# Substitutions in an antibody Fv against a DUF2249 protein

The target was a DUF2249 domain-containing protein from Thalassomonas, or possibly one domain of it. Its site combined a helical stretch, in which acidic side chains lay beside leucines and alanines, with neighbouring strands and another helix.

Target: MDEIYLDVSELAPPDPMSKILMALAELQAGQYLRVAHSREPVPLYEKLQPAGWGYSCQVNSPDAANQGAENPNTAIRYFIYIYRLAEQDRLLDYLLATDKARL

Starting Fv: VH: QVQLQESGPGLVAPSQSLSITCTVSGFSLTSYVVNWVRQPPGKGLEWLGMITSSGYTIYNSALKSRLSISKDNSKSQVFLKMNSLHTDDTARYYCARVDSNNLAYWGQGTTLTVSS VL: DIVLTQSPASLSASVGETVTITCRASGNLYRKVAWYQQKQGKSPQLLVYYTSNLLDGVPSRFSGSGSGTQYSLKINSLQPEDFGSYYCQHHNLFKVTFGGGTKLEIK

This is the structural model for those sequences.
């Protein structure tokens, strides 16, 4: 599966929601979206499931990305993974096979 | 039509091992995740673990040292094995398939009694 | 690890009453909450998924709500066939967690 990365962490509302929805409209089969966000996008969740989208929200840990990392982006507080529900099992296998499984 | 059916030994002595088989029909094990859940008599549901379509396993951390989940895709069978049985392992054991991120299809369950 | 605490553990109600069952979590569930009904001697049955979506065929007297760490299942105009046990459940890609259950008895 292929990851599409979108960073909306420095955008003011309503631009994060608009960019995420636009990216989902262009997302192809076998792709999933990883969104970097400054806030938990609670209003987004209610739009996703009825439209056949699954999601997983991960808190970005500042301790894991401390000052040892060169120029960390502190605006990124969350990573949200958005994927087609019909592809959820393929995504799970992909994440486990690539050792990305800590959601 | 999607179906899951559990079969097991019914009665096992303490310290021995359990093997329960989940036989599925109406879907391929190469396309879906299967979960195991148990329910002690008069008590709630406890998730045991899952096996992914590619055969990766994830276990309940409290039970991981005693559990093994495997499958045979060609026979449409998923296997639950548990070692070092206690009387507290007496329960009804279910297999279930995920639909829309939730356990929508359940087997009838099979009862295991651990008693001397 | 997420812990789900259901309340009440049991309740009795009359036909026609409205009841509410709550599920409280030790951490954010991101609205990924399901509710199951289990009648005595039968397998659990999914009623609600993603907090508020009713599975096809579930009567509209059932409704789910909540966000963050608190979620509820409401049953309006309780019917005799609604008695049994109810479980909340959280699912992420890698783990499933159940609440302790609520036993609903019809007077």
């Amino acid at each position: 599966m292929d990851e599409i990365y979108l960073d909306v962490s420095e955008l003011a509302p309503p631009d994060p929601m608009s960019k995420i929805l636009m990216a989902l409209a262009e997302l192809q089969a076998g792709q999933y979206l990883r969104v970097a966000h400054s806030r938990e996008p609670v209003p987004l969740y209610e739009k996703l499931q009825p439209a056949g989208w699954g999601y997983s929200c991960q808190v970005n840990s500042p301790d894991a990305a401390n000052q040892g990392a060169e120029n960390p982006n502190t605006a990124i507080r969350y990573f949200i993974y958005i994927y087609r529900l019909a592809e959820q099992d393929r995504l799970l296998d992909y994440l486990l096979a690539t050792d990305k499984a800590r959601l | 039509q999607v179906q899951l059916q559990e079969s097991g030994p019914g009665l096992v002595a303490p310290s021995q091992s359990l093997s329960i088989t989940c036989t599925v029909s109406g879907f391929s094990l190469t396309s879906y995740v299967v979960n195991w859940v148990r329910q002690p008599p008069g008590k709630g549901l406890e998730w045991l673990g899952m096996i992914t379509s590619s055969g990766y396993t994830i276990y309940n951390s409290a039970l991981k040292s005693r559990l093994s989940i495997s499958k045979d895709n060609s026979k449409s069978q998923v296997f639950l094995k548990m070692n070092s049985l206690h009387t507290d392992d007496t329960a009804r054991y279910y297999c279930a398939r995920v639909d829309s991120n939730n356990l929508a299809y359940w087997g009838q369950g099979t009862t295991l009694t651990v008693s001397s | 690890d997420i812990v789900l605490t259901q309340s009440p553990a049991s309740l009795s109600a009359s036909v026609g009453e409205t009841v509410t069952i709550t599920c409280r979590a030790s951490g954010n569930l991101y609205r990924k909450v399901a509710w199951y009904q289990q009648k005595q001697g039968k397998s659990p049955q999914l009623l609600v998924y993603y907090t508020s979506n009713l599975l096809d065929g579930v009567p509209s007297r059932f409704s789910g709500s909540g966000s963050g760490t608190q979620y509820s299942l409401k049953i309006n105009s309780l019917q005799p066939e609604d008695f049994g046990s109810y479980y909340c459940q959280h699912h992420n890609l890698f783990k499933v967690t159940f609440g302790g259950g609520t036993k609903l008895e019809i007077k």

Binder residues carry the prefix H: (heavy chain) or L: (light chain), and target residues carry none. Numbering runs sequentially along each chain. Each round modified the baseline, the best design up to that point. All structures and outcomes were computed, and none came from an assay.

## Round 1: H:Y32W + H:N101K + L:F94Y

This combination was predicted to be strongly deleterious. H:Tyr32 had grazed Asp89, H:Asn101 had hydrogen-bonded to Gln88, and L:Phe94 in CDR-L3 had nestled among Leu92, Leu95, Leu96, Ala101 and Leu103. A hydroxyl may suit that nonpolar patch poorly, but the variant could not be placed reliably, leaving the cause open.

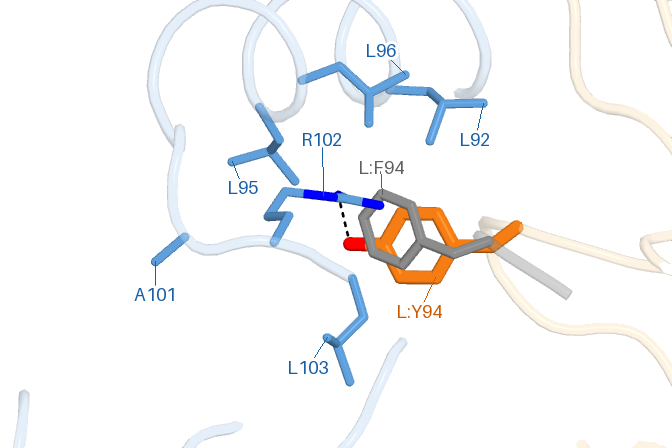
L:F94Y near Leu92, Leu95, Leu96 and Ala101, with the old side chain gray, the new one orange and target residues blue. Throughout, dashed lines are the polar contacts of just the one model drawn; some don't hold up in repeat predictions, and the text doesn't count them.

## Round 2: H:Y56V

H:Y56V scored far below the baseline. The CDR-H2 tyrosine had lain across Leu96 and Ala97, and with valine no dependable complex emerged. The short, branched side chain probably could not cover the helix surface as the ring had.

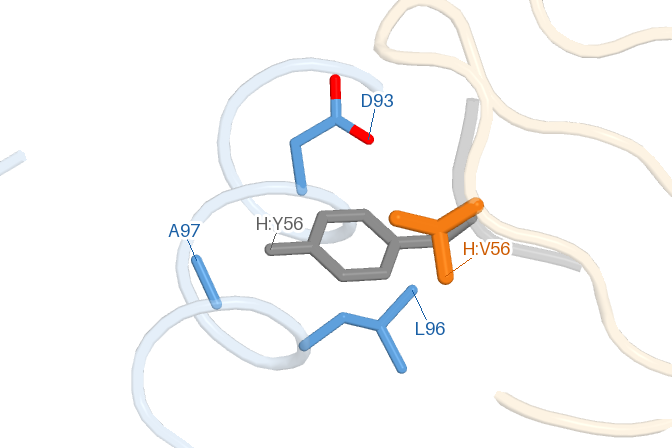
H:Y56V laid onto the baseline pose, with Asp93, Leu96 and Ala97.

## Round 3: H:S54E + H:V98T + L:K32R

These substitutions were expected to reduce affinity sharply. H:Ser54 had hydrogen-bonded to Asp93, H:Val98 had skimmed Gln88, and L:Lys32 had rested against Tyr55 while bonding to its backbone. Glutamate beside Asp93 could introduce repulsion, although the new binding geometry was too uncertain to confirm this.

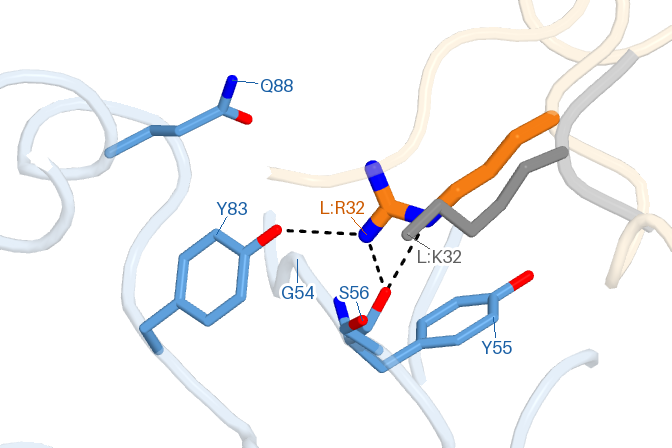
L:K32R beside Tyr55, Ser56, Tyr83 and Gln88.

## Round 4: H:Y56M + L:Y50F + L:L93M

The trio was predicted to be highly deleterious, and it yielded no credible binding mode. H:Tyr56 had covered Leu96 and Ala97, L:Tyr50 had met Gln49 and Tyr55, and L:Leu93 had touched Gln88. Losing the H:Tyr56 ring might again have been enough, but the effects were inseparable.

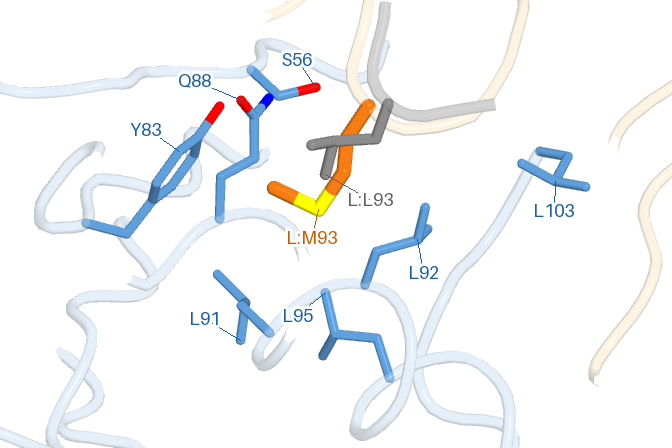
L:L93M among Ser56, Tyr83, Gln88 and Leu92.

## Round 5: H:T52K + L:R31Y + L:K32T

This variant also scored far below the baseline, with its position on the target unresolved. H:Thr52 had touched Leu92 and hydrogen-bonded to Asp93, where a long lysine may not fit. The CDR-L1 substitutions removed the arginine that formed a salt bridge with Glu46 and the lysine that engaged Tyr55.

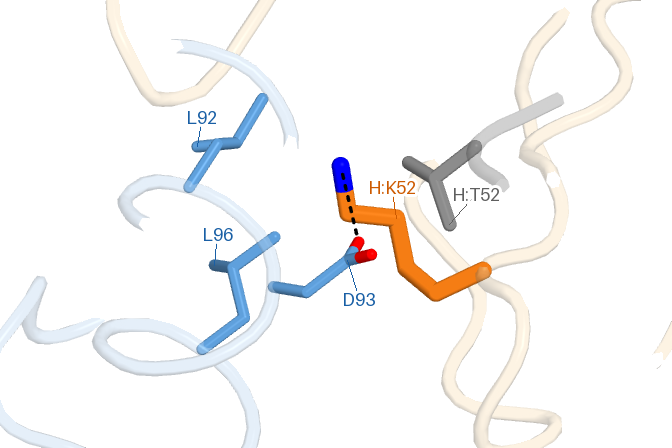
H:T52K with Leu92, Asp93 and Leu96.

## Round 6: H:S53T + H:S54K + L:Y30F

The set was predicted to be beneficial and became the baseline. H:Thr53 preserved the hydrogen bond to Asp93, whereas H:Lys54 lay against that residue without the serine's hydrogen bonds. L:Phe30 kept the tyrosine's contacts with Glu40, Tyr45, Cys57 and the Tyr55 backbone. Elsewhere, L:Leu93 reached Ser56 and L:Arg31 lost its salt bridge. Positive charge near Asp93 may have helped, but no substitution was tested alone.

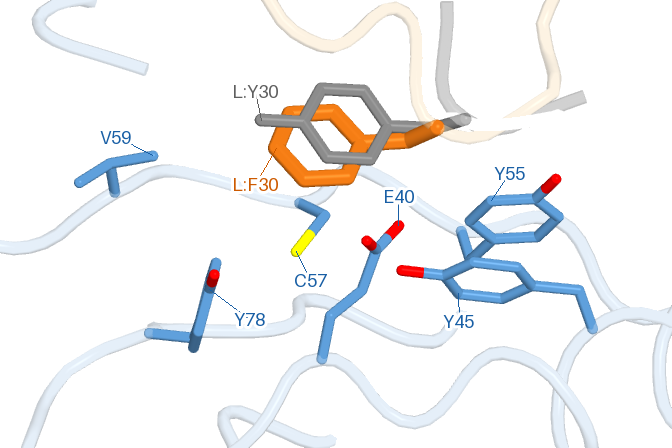
L:Y30F surrounded by Glu40, Tyr45, Tyr55 and Cys57.

## Round 7: L:N28F + L:L93D + L:F94L

A large reduction in affinity was expected from these substitutions. L:Asn28 had hydrogen-bonded to Glu40, L:Leu93 had fitted against Ser56, Tyr83 and Gln88, and L:Phe94 had filled the leucine-rich patch. No trustworthy arrangement was found. Burying an aspartate and shrinking the phenylalanine were both plausible costs.

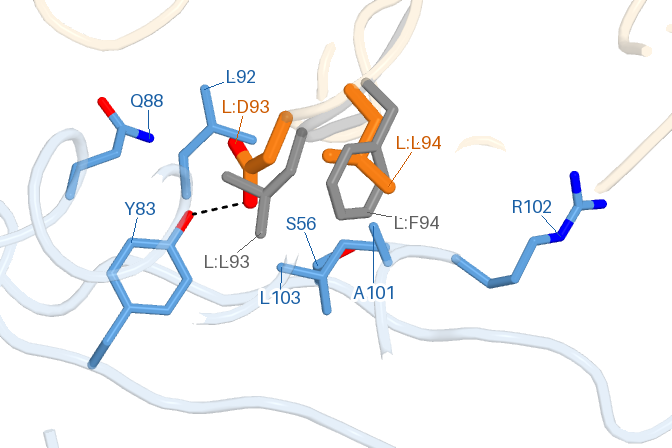
L:F94L and L:L93D near Ser56, Tyr83, Gln88, Leu92 and Ala101.

## Round 8: H:V33T + H:S100G + H:N101D

This design scored above the baseline and replaced it. H:Val33 had only brushed Asp89 and Leu92, while the similarly shaped threonine hydrogen-bonded to Asp89. In CDR-H3, the marginal contacts of H:Ser100 gave way to a backbone hydrogen bond from H:Gly100 to Gln88, and H:Asp101 lost the asparagine's bond to Gln88. H:Lys54 also gained a backbone bond to Asp93. Better polar pairing along the helix probably explained the joint gain.

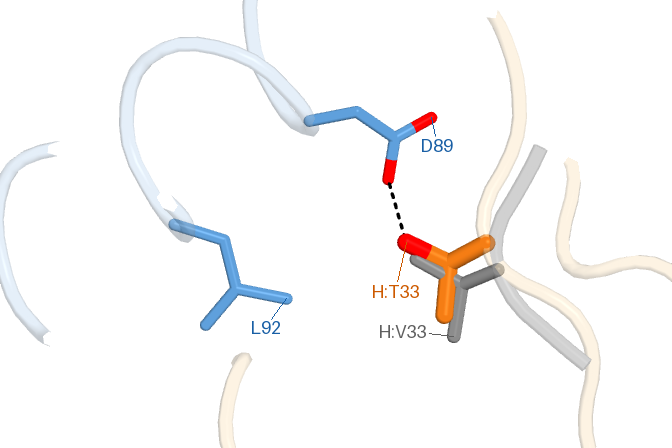
H:V33T next to Asp89 and Leu92.

## Round 9: H:T53D

H:T53D was predicted to be deleterious. The threonine had touched Asp89 and hydrogen-bonded to Asp93, whereas aspartate put a negative charge close to both. The backbone bond from H:Lys54 disappeared too. Repulsion likely outweighed the added contacts of H:Tyr56 with Asp93 and L:Leu93 with Leu92.

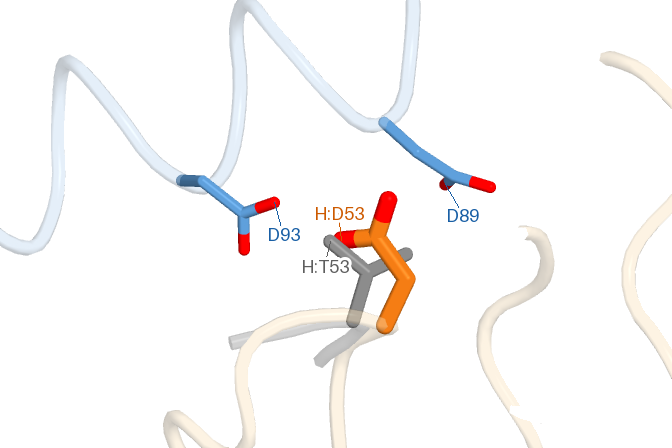
H:T53D with Asp89 and Asp93.

## Round 10: H:K54S + L:F30Y + L:K32N

Two reversions and one new substitution together scored far below the baseline. H:Ser54 regained its side-chain hydrogen bond to Asp93, L:Tyr30 exchanged contact with Tyr78 for Tyr45, and L:Asn32 reproduced the lysine's interactions with Tyr55. L:Tyr50 gained a backbone bond to Gln49, but L:Asn53 lost its bond there, and H:Thr53 let go of Asp89 and Asp93. These shifts hardly explained so large a drop. Removing two positive charges opposite an acidic target may have contributed.

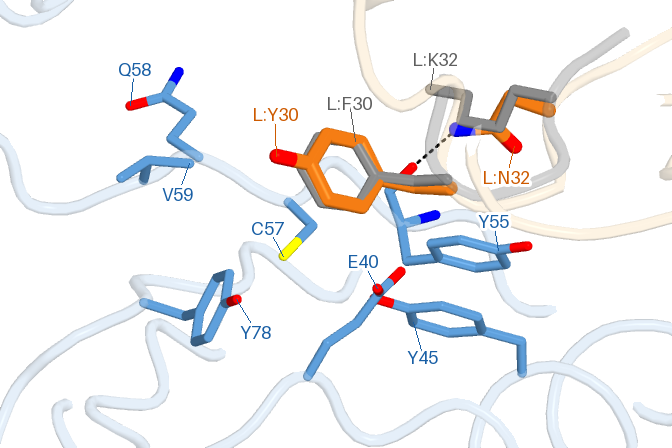
L:F30Y and L:K32N near Glu40, Tyr45, Tyr55, Cys57 and Tyr78.

## Round 11: L:K32G

On its own, L:K32G was expected to reduce affinity greatly, and the complex could no longer be modelled with confidence. Glycine had no side chain to lie along Tyr55 or bond to its backbone. The result suggested that this CDR-L1 lysine anchored the light chain to the strand.

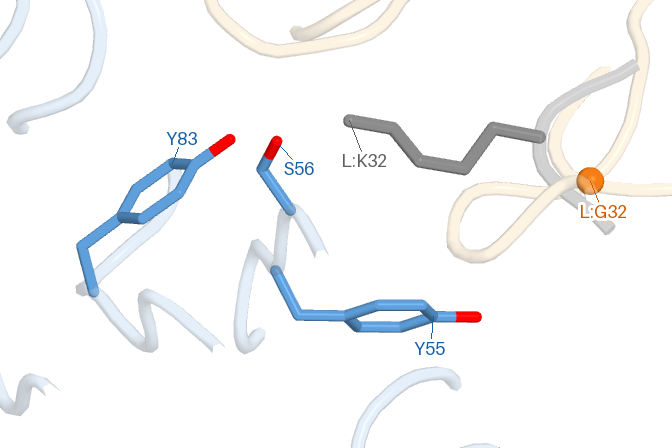
L:K32G beside Tyr55, Ser56 and Tyr83.

## Round 12: H:S31D + H:Y56L + L:L93Q

These changes were predicted to be severely deleterious and left the docking uncertain. Aspartate replaced a serine at the edge of Asp89, and glutamine replaced the leucine against Ser56, Tyr83 and Gln88. Like valine and methionine, H:Leu56 offered Leu96 and Ala97 no flat ring. Any of the three could have contributed.

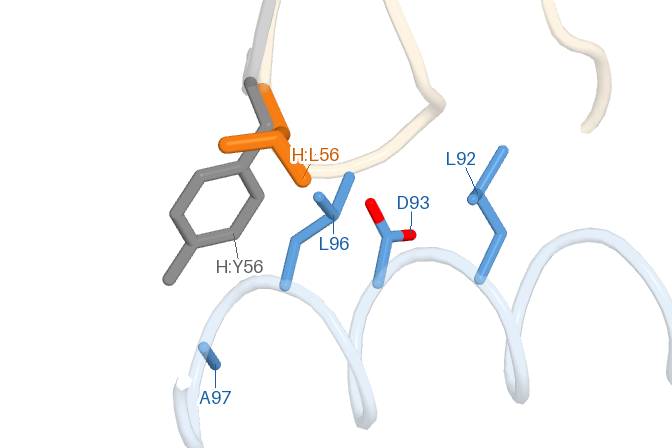
H:Y56L laid onto the baseline pose, with Leu92, Asp93, Leu96 and Ala97.

## Round 13: H:T52S

H:T52S was expected to enhance affinity and was carried forward. Serine retained the hydrogen bond to Asp93 but gave up the threonine's contact with Leu92, which H:Met50 took over. Removing the methyl group may have let CDR-H2 settle more comfortably against the helix.

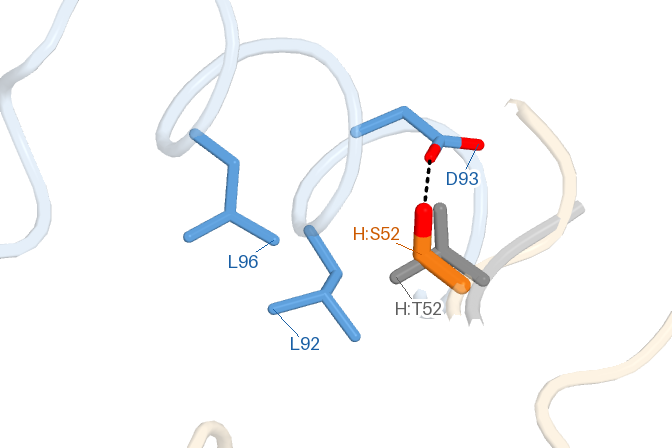
H:T52S with Leu92, Asp93 and Leu96.

## Round 14: H:T33S + L:Y50R + L:N92R

The combination scored below the baseline. H:Ser33 kept the hydrogen bond to Asp89 and added one through its backbone. L:Arg50 held the tyrosine's contact with Gln49 and also reached Tyr55 and the Trp53 backbone, while L:Tyr49 met Gln49. However, L:Arg92 lost the asparagine's backbone bond to Ser56 and only grazed Leu103. L:Leu93 also left Ser56, and L:Asn53 lost its bond to Gln49. Those losses may have outweighed the gains.

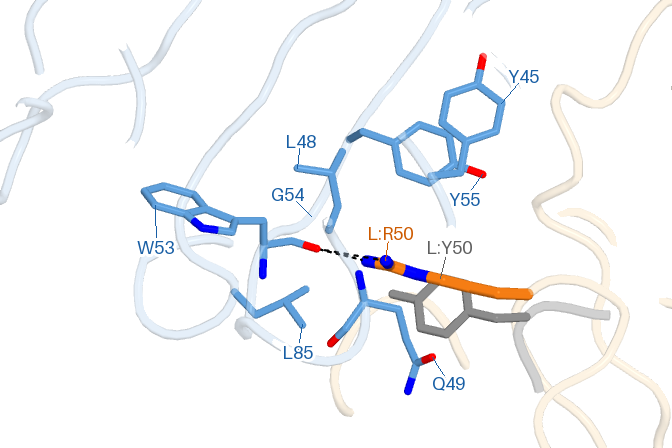
L:Y50R near Gln49, Trp53 and Tyr55.

## Round 15: H:T33H + H:I58L + L:N53Y

The predicted effect of this set was strongly deleterious. H:His33 still hydrogen-bonded to Asp89 and now pressed against it and Leu92, while H:Met50 lost Leu92 and H:Tyr56 gained Asp93. H:Leu58 met Leu96 as isoleucine had. L:Tyr53 touched Gln49 without the asparagine's hydrogen bond. That loss, or crowding by histidine, might account for part of the decline.

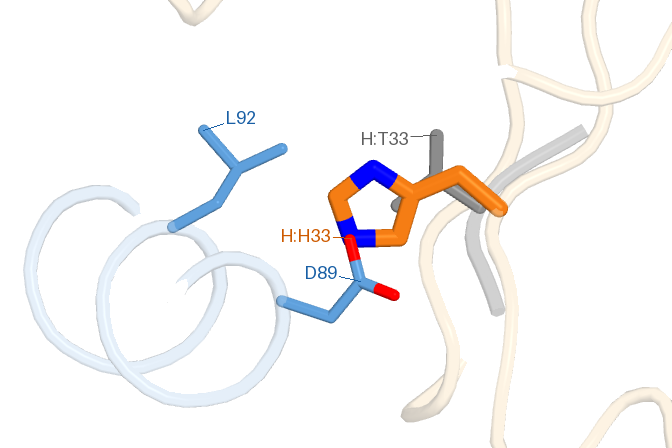
H:T33H against Asp89 and Leu92.

## Round 16: L:N28L

L:N28L was predicted to be neutral, and the baseline was retained. Leucine gave up the hydrogen bond to Glu40 and made only glancing contact with Val59 and Tyr78. The bond therefore appeared to contribute little.

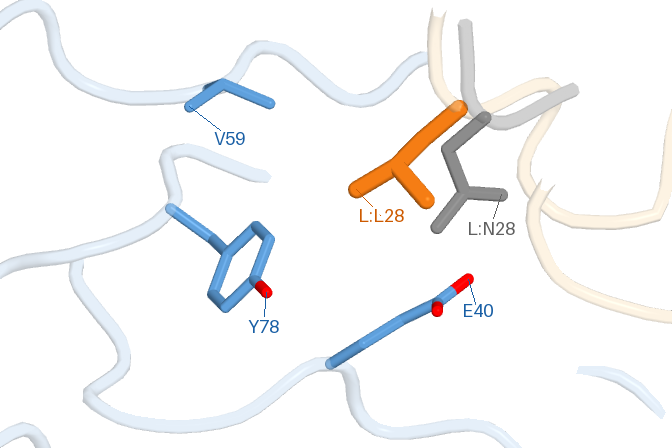
L:N28L with Glu40, Val59 and Tyr78.

## The resulting design

The best design came from round 13 and carried H:V33T + H:T52S + H:S53T + H:S54K + H:S100G + H:N101D + L:Y30F. It scored far above the starting Fv, and its interface was modelled with confidence.

Final Fv: VH: QVQLQESGPGLVAPSQSLSITCTVSGFSLTSYTVNWVRQPPGKGLEWLGMISTKGYTIYNSALKSRLSISKDNSKSQVFLKMNSLHTDDTARYYCARVDGDNLAYWGQGTTLTVSS VL: DIVLTQSPASLSASVGETVTITCRASGNLFRKVAWYQQKQGKSPQLLVYYTSNLLDGVPSRFSGSGSGTQYSLKINSLQPEDFGSYYCQHHNLFKVTFGGGTKLEIK

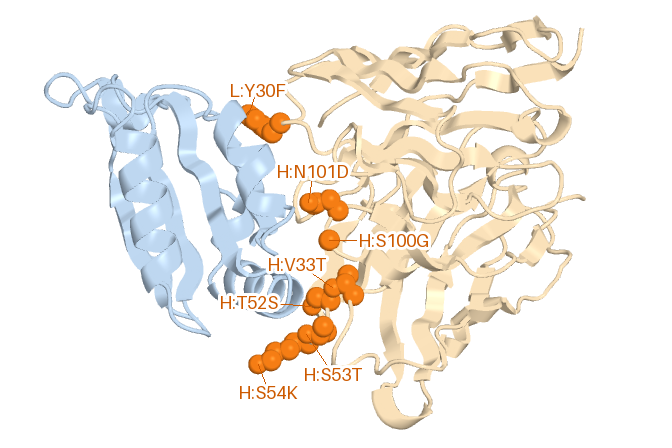
The final complex, with the target pale blue, the binder pale orange and the side chains that differ from the start as orange spheres.

## What the target asked of a binder

Opposite Asp89 and Asp93, the predictions favored small hydroxyl side chains: H:Thr33, H:Ser52 and H:Thr53. H:Lys54 and H:Gly100 added backbone bonds to Asp93 and Gln88. Of these residues, only H:Ser52 was shown to score higher as a single substitution.

On the nonpolar part of the helix, the predictions favored keeping the H:Tyr56 ring over Leu96 and Ala97, supported by H:Ile58. L:Phe94 against Leu92, Leu95 and Ala101 also seemed worth preserving, though it was changed only in combinations.

At the strands, the favored arrangement had L:Lys32 on Tyr55, L:Phe30 beside Cys57, and L:Asn92 and L:Leu93 at Ser56, with L:Asn53 bonding to nearby Gln49. L:Asn28 tolerated leucine.

The predictions argued most directly against negative charge at H:53 and against shortening H:Tyr56 or L:Lys32. Bulky residues at H:33 or H:52 were also disfavored, but only alongside other substitutions.